Client: The target is the bacterial toxin RelE: MRVFLNKSFRRFARKEKISHAKLLEVVGDASRGIIDADLGGGVLKQRIARPGEGKSGGYRAIIFFRRHERTFFIYGYAKKDLDNITEEEQSDFRKLAGHVLGLSDETLVKLLEKKDLFEITKSKNGEQDDKQKKSPK

The starting design is an 81-residue minibinder: MDERKKAVKNLRKELEDAENNDLDPEVAAIELMFALQAIIPLFKPYFKDLDELAELLKNGKFEEFIKAFKRLLEKLEKDAK

The predicted pose of the binder on its target:
């Protein structure tokens, strides 16, 4: 299973201090069939629990998921900040997922090189991949 | 108010980066769609424009996507002022 973050989700996760290990746990749960909401077309809405917070204080992630192949974290939000995504937004996510889940390896390499996507992996000792933080603003 | 202006400035920067770096049109379209999806809650009245962009991307019409994205960005810039 290959796991990617887009740039905006990576920024969200860093701002909210969501570890890569937590994100990989969400993917593992989805791979085992633990799905919080299936929006269709490979689009899932999954909860991200934060240590010390209850379910009502947690986060949500829109992910594009293809079991045993690839997962993309696309959009993250705190439940308190947004009620729900609309049906129109869900339809747009499905159209985007239909393209993104089928990306060639060549296009994926280009997106990674341009830092439009970031690949995360589980290290043997559970460390996070922070080495790709660069560019000042 | 400041969030909307900041979000639109970031979109304009993303468009400039995509145009100035001789990107594969597919890569450019994906990058721009990712950036747009991140700010949709700030600009919900534009769902029809967003649907057009998503359809163009789905159908592999990346150069048409970029042109439609520019038109939408101009609308967002006006509304943020």
């Amino acid at each position: 299973m290959r796991v990617f973050l887009n740039k905006s989700f990576r920024r969200f996760a860093r701002k909210e201090k969501i570890s890569h290990a937590k994100l990989l746990e969400v993917v593992g749960d989805a791979s085992r069939g633990i799905i919080d909401a299936d929006l269709g077309g490979g689009v899932l809405k999954q909860r991200i629990a934060r240590p010390g917070e209850g379910k009502s204080g947690g986060y949500r992630a829109i992910i594009f998921f293809r079991r045993h192949e690839r997962t993309f974290f696309i959009y993250g939000y705190a439940k308190k900040d947004l009620d729900n995504i609309t049906e129109e937004e869900q339809s747009d996510f499905r159209k985007l997922a239909g393209h993104v889940l089928g990306l060639s390896d060549e296009t994926l390499v280009k997106l990674l090189e341009k830092k439009d996507l970031f690949e995360i992996t589980k290290s043997k000792n559970g460390e996070q991949d922070d080495k790709q933080k660069k560019s000042p603003k | 108010m400041d969030e909307r202006k900041k979000a639109v400035k970031n979109l304009r920067k993303e468009l400039e980066d995509a145009e100035n770096n001789d990107l594969d049109p597919e890569v450019a379209a994906i990058e721009l769609m990712f950036a747009l999806q991140a700010i949709i809650p700030l600009f919900k009245p534009y769902f029809k424009d967003l649907d057009e962009l998503a359809e163009l991307l789905k159908n592999g019409k990346f150069e048409e996507f970029i042109k439609a994205f520019k038109r939408l960005l101009e609308k967002l810039e006006k509304d943020a002022k």

Where do they meet?

Consultant: The binder's second helix lies across a largely nonpolar target surface that includes I74, F93, L96, V100 and L117. Its third helix runs past the target's D92, K95 and H99. All structures and binding effects here are computed, so experiments might show something different. Each variant is compared with the template, the best design so far.

Client: What do the binder mutations E26S and L57Y do together?

Consultant: Predicted affinity falls sharply. In the template, E26 hydrogen-bonds to target H99 and T107, and L57 also holds H99. The variant cannot be placed reliably on the target, so lost reach with serine or crowding by tyrosine remains conjecture.

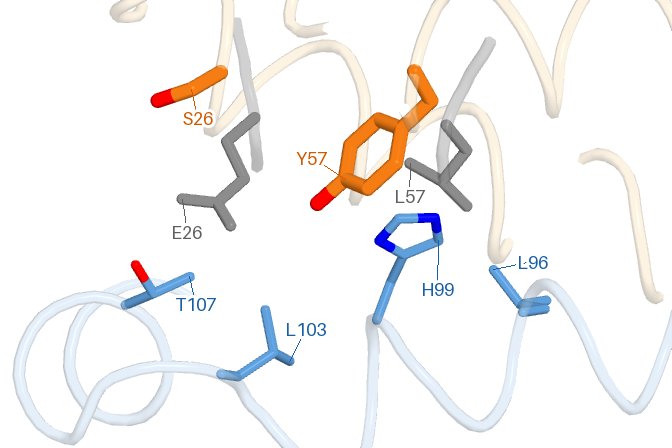
E26S and L57Y near target H99 and T107, with old side chains gray, new ones orange and target residues blue. Only one of the repeated predictions is pictured each time, with dashes for its possible hydrogen bonds; a bond that most other predictions lack is treated as absent in the text.

Client: And E14Y with F34Q?

Consultant: That pair is predicted to weaken binding. Y14 still touches target K7 but cannot keep glutamate's salt bridge. F34 rests against target N6, I74, V100 and L117, whereas glutamine keeps only N6, through a hydrogen bond. Either loss could be responsible.

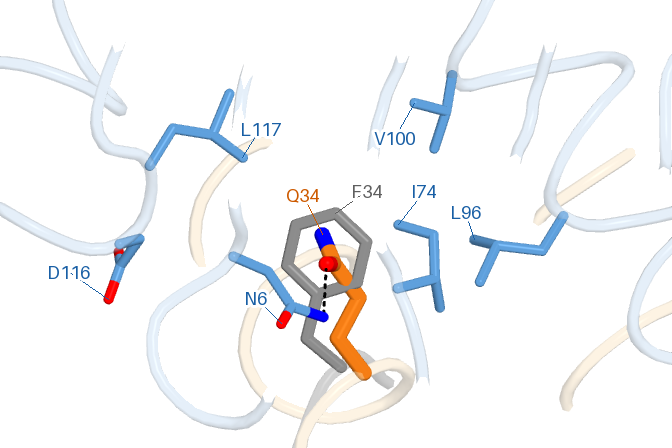
F34Q among target N6, I74, V100 and L117.

Client: How about I30S and F47H?

Consultant: Predicted affinity hardly moves, so the template stays. Serine loses isoleucine's contact with target L103, keeps L111 and hydrogen-bonds to H99. Binder F34 picks up L103, which may compensate. Either ring at position 47 meets target E88.

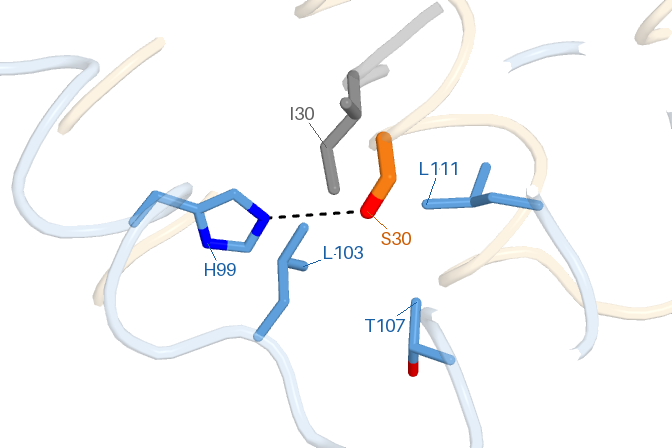
I30S beside target H99, L103 and L111.

Client: What does I40K do alone?

Consultant: Predicted affinity rises, and this variant becomes the template. Isoleucine lies against target E89; lysine keeps that contact and adds a salt bridge to target D92. A positive charge probably suits this acidic patch.

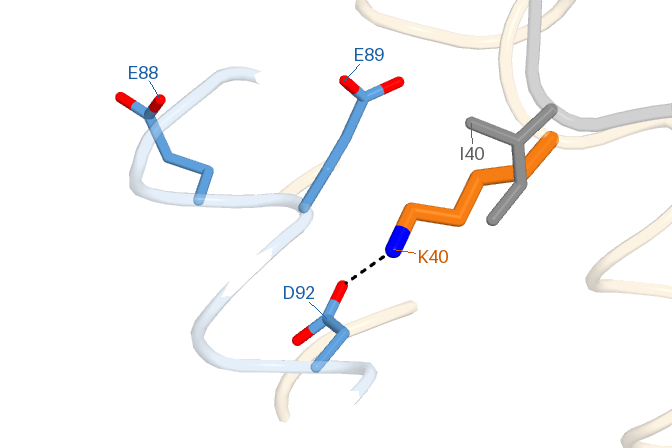
I40K with target E88, E89 and D92.

Client: What about V27F with Q37E?

Consultant: Predicted affinity is much lower. V27 normally sits against target K110 and L111, and Q37 against target F93. No trustworthy bound arrangement emerges for the variant. A bulky ring might not fit, or a charge beside F93 might be costly, but the effects cannot be separated.

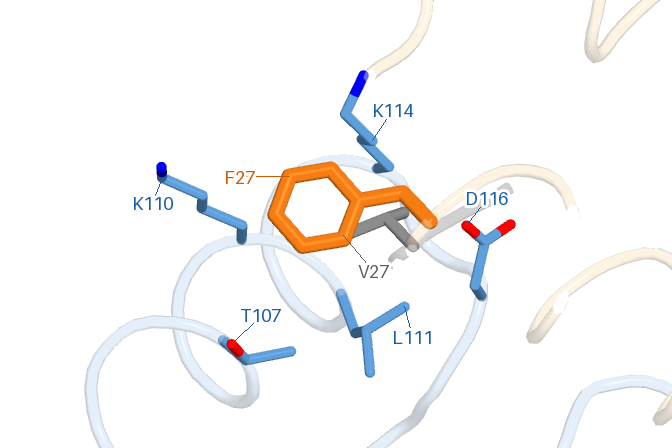
V27F near target K110, L111 and K114.

Client: And L23H plus E55Q?

Consultant: Predicted binding is about the same, and neither is kept. Position 23 loses its hold on target K114, and position 55 its salt bridge to target K95. A new bridge from binder D22 to K114 may offset this.

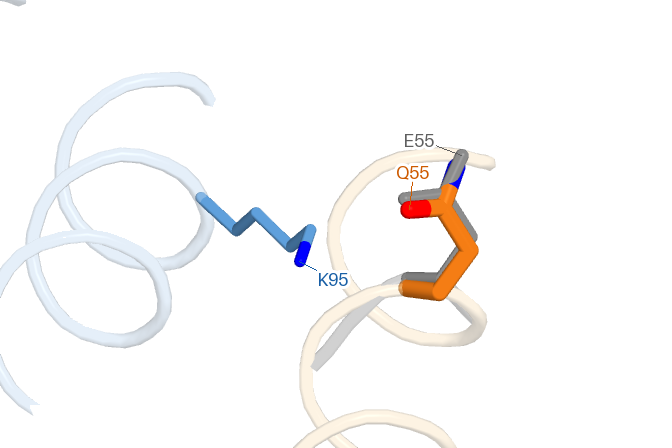
E55Q beside target K95.

Client: How do P41Q and F62Y fare?

Consultant: They leave predicted affinity level, so the template stands. Proline has no persistent contact in this template, while glutamine reaches target L82 and hydrogen-bonds to E89. Tyrosine keeps phenylalanine's contact with target H99 and adds a hydrogen bond. Such bonds may merely replace those made with water.

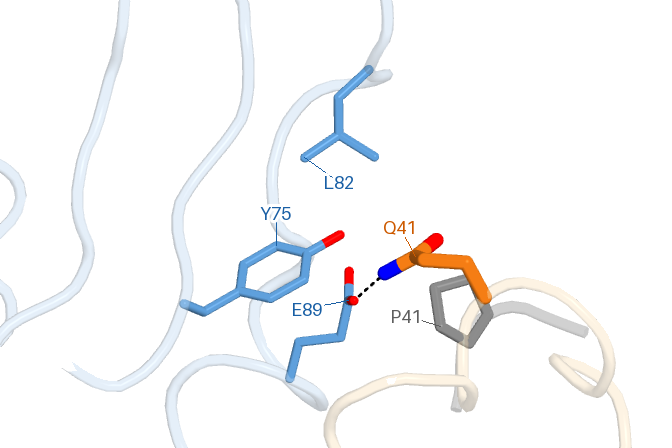
P41Q with target Y75, L82 and E89.

Client: What happens with E31N and L57S?

Consultant: Predicted affinity falls. Asparagine stays against target D116 and removes a close pairing of negative charges, which should help. But serine only grazes target H99, losing the packing and backbone hydrogen bond seen with leucine. That seems the likelier cause.

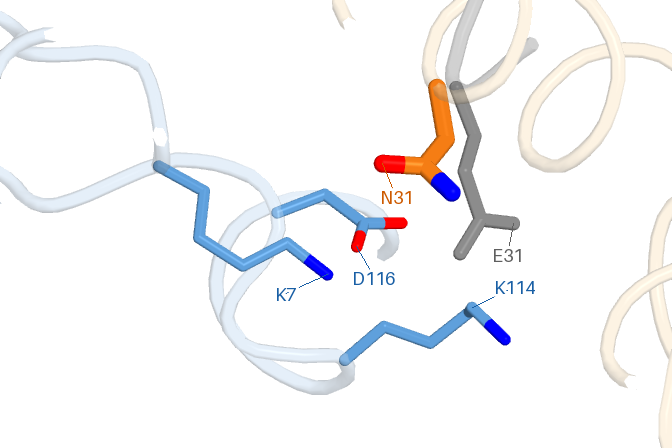
E31N near target K7, K114 and D116.

Client: And K58Y with F62Q?

Consultant: Together they are predicted to weaken binding. Tyrosine keeps lysine's contact with target K95 and adds G98, but glutamine scarcely reaches target H99, where phenylalanine sits snugly. Since the variant with F62Y holds level, a ring may matter here.

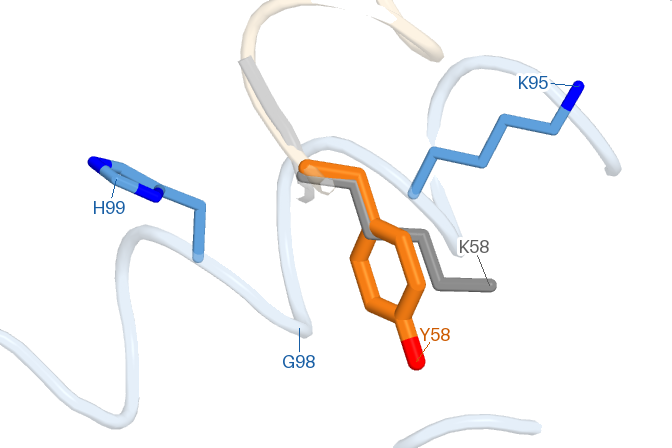
K58Y beside target K95, G98 and H99.

Client: What about K44E and A54E?

Consultant: Predicted affinity is lower. Neither residue at 44 makes a lasting contact. Like alanine, E54 touches target D92 and K95; it forms a salt bridge to K95 but puts negative charge beside D92. Binder E55 and K58 also lose their hold on K95, so the new bridge may just displace an old one while adding repulsion.

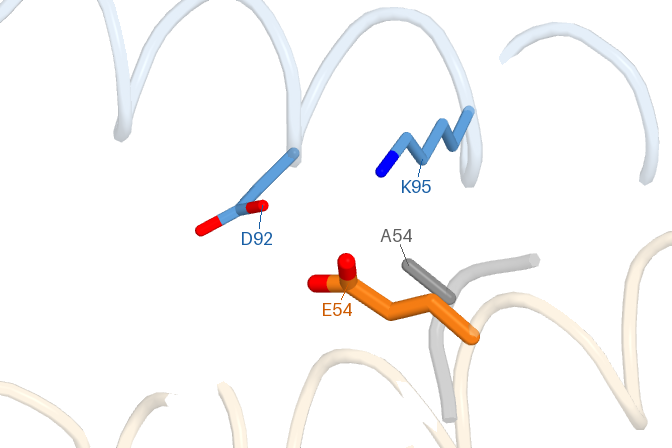
A54E with target D92 and K95.

Client: How does Q37V with L57I do?

Consultant: This pair is predicted to strengthen binding, and both enter the template. Valine keeps glutamine's contact with target F93 and adds Y75. Binder K40 now reaches both rings, and P41 reaches Y75. Isoleucine stays on target H99 without the backbone hydrogen bond. Closer nonpolar packing around those rings is a plausible reason, though neither mutation is tested alone.

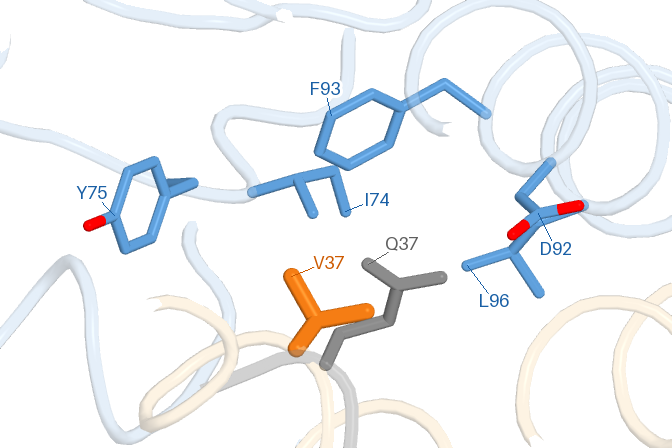
Q37V among target Y75, F93 and L96.

Client: And L23T?

Consultant: Predicted affinity is essentially unchanged, and the template keeps leucine. Threonine touches target K114, where leucine now has no steady partner. Binder K40 slips from target Y75 and F93 with no evident net cost.

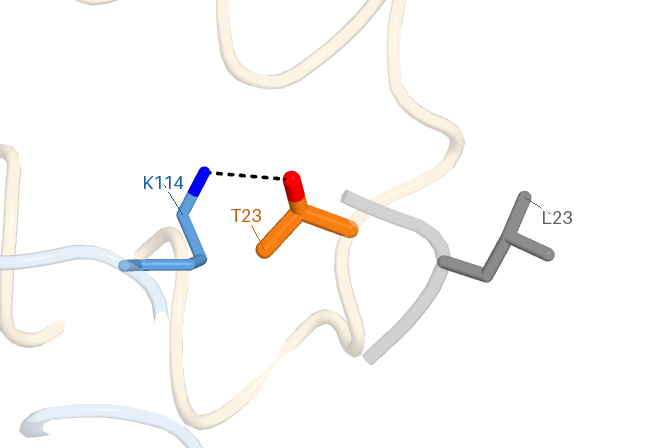
L23T beside target K114.

Client: What do K40F and K44R give?

Consultant: Predicted affinity is higher, making this the new template. K40's salt bridge is by now with target E89. Phenylalanine gives up that bridge, keeps touching target Y75, E89 and F93, and adds I85. At 44, lysine only brushes target T86 and E89, while arginine forms a salt bridge to E89 and hydrogen-bonds to the backbone of target N84. The pair seems to divide the work, one supplying nonpolar surface and the other charge.

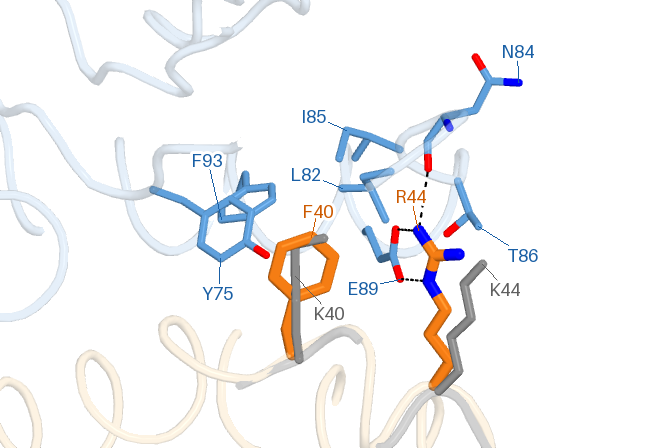
K40F and K44R with target Y75, N84, I85, E89 and F93.

Client: How about L50R?

Consultant: There is no appreciable change in predicted affinity, so it is not carried forward. Leucine hardly reaches target D92, while arginine forms a salt bridge with it. The contacts do not explain why this brings no gain.

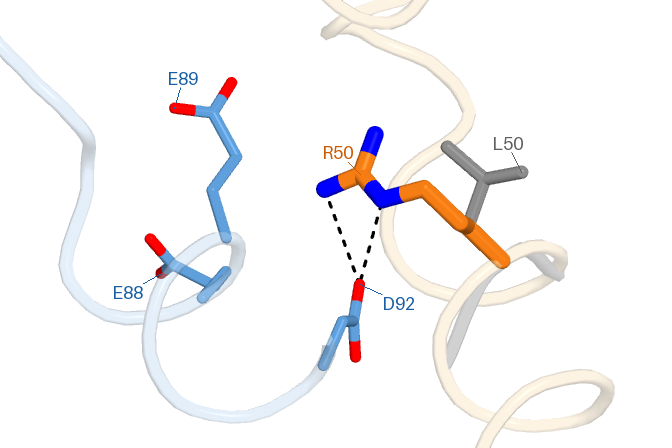
L50R near target E88, E89 and D92.

Client: And I30V with F40K?

Consultant: Predicted affinity falls. Valine keeps target L111 but loses H99 and L103. Lysine keeps target E89 but loses Y75, I85 and F93, and makes no salt bridge this time. The earlier tolerance of I30S points toward position 40, although both mutations may contribute.

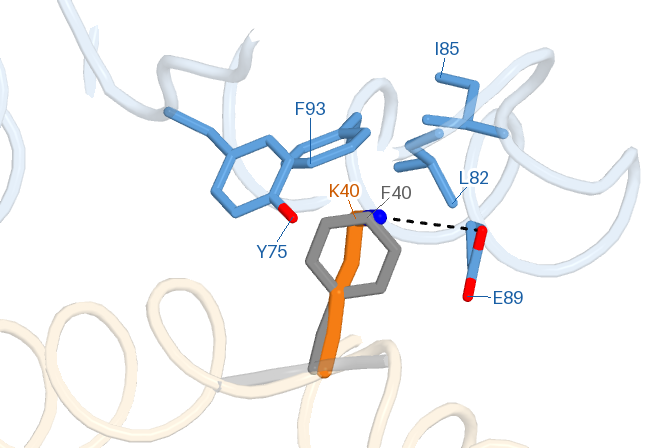
F40K among target Y75, I85, E89 and F93.

Client: What does F34V do?

Consultant: It is predicted to weaken binding greatly. Valine retains target N6 but no longer reaches I74, V100 or L117. Binder I30 also loses target L111, and V37 loses target Y75. This single mutation suggests that being nonpolar is not enough here: the side chain needs the size to span the patch.

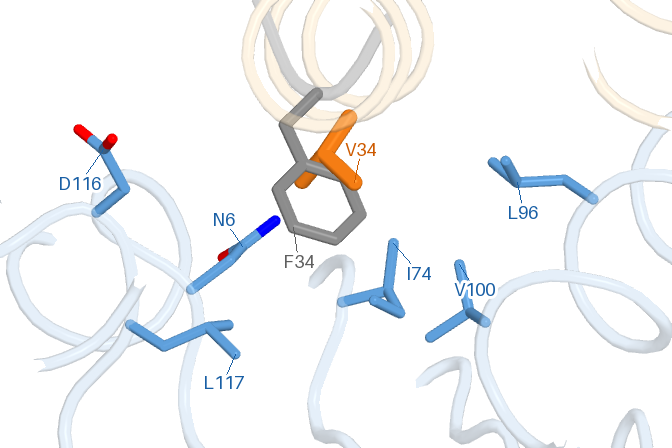
F34V with target N6, I74, V100 and L117.

Client: Which design comes out best overall?

Consultant: The one carrying Q37V, I40F, K44R and L57I relative to the start. Its predicted affinity is far higher, and its interface is modelled with confidence. Its sequence is: MDERKKAVKNLRKELEDAENNDLDPEVAAIELMFALVAIFPLFRPYFKDLDELAELIKNGKFEEFIKAFKRLLEKLEKDAK

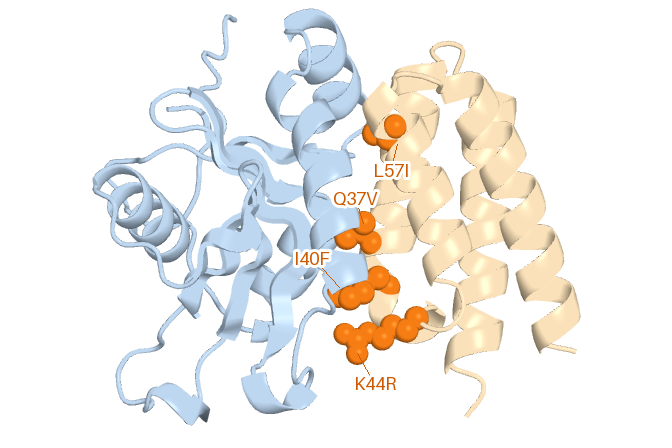
The final complex, with the target pale blue, the binder pale orange and side chains that differ from the start as orange spheres.

Client: So what does this target want from a binder?

Consultant: The predictions favor a nonpolar face on the binder's second helix. The clearest requirement is a large side chain like F34, reaching target I74, V100 and L117. Alongside it they favor compact V37 and aromatic F40 against target Y75 and F93, with R44 supplying positive charge at target E89. Target H99 appears to prefer a branched nonpolar residue at binder position 57 and a ring at 62. Apart from F34, these preferences rest on paired mutations and are less certain.

The predictions argue against shrinking F34, putting polar serine at 57 or glutamine at 62, and adding negative charge near target D92. Binder E26 and V27 are prudent to keep, since variants changing them lose much predicted affinity. Positions 23, 41, 47, 50 and 55 tolerate the mutations tried, and an extra hydrogen bond or salt bridge does not reliably raise predicted affinity.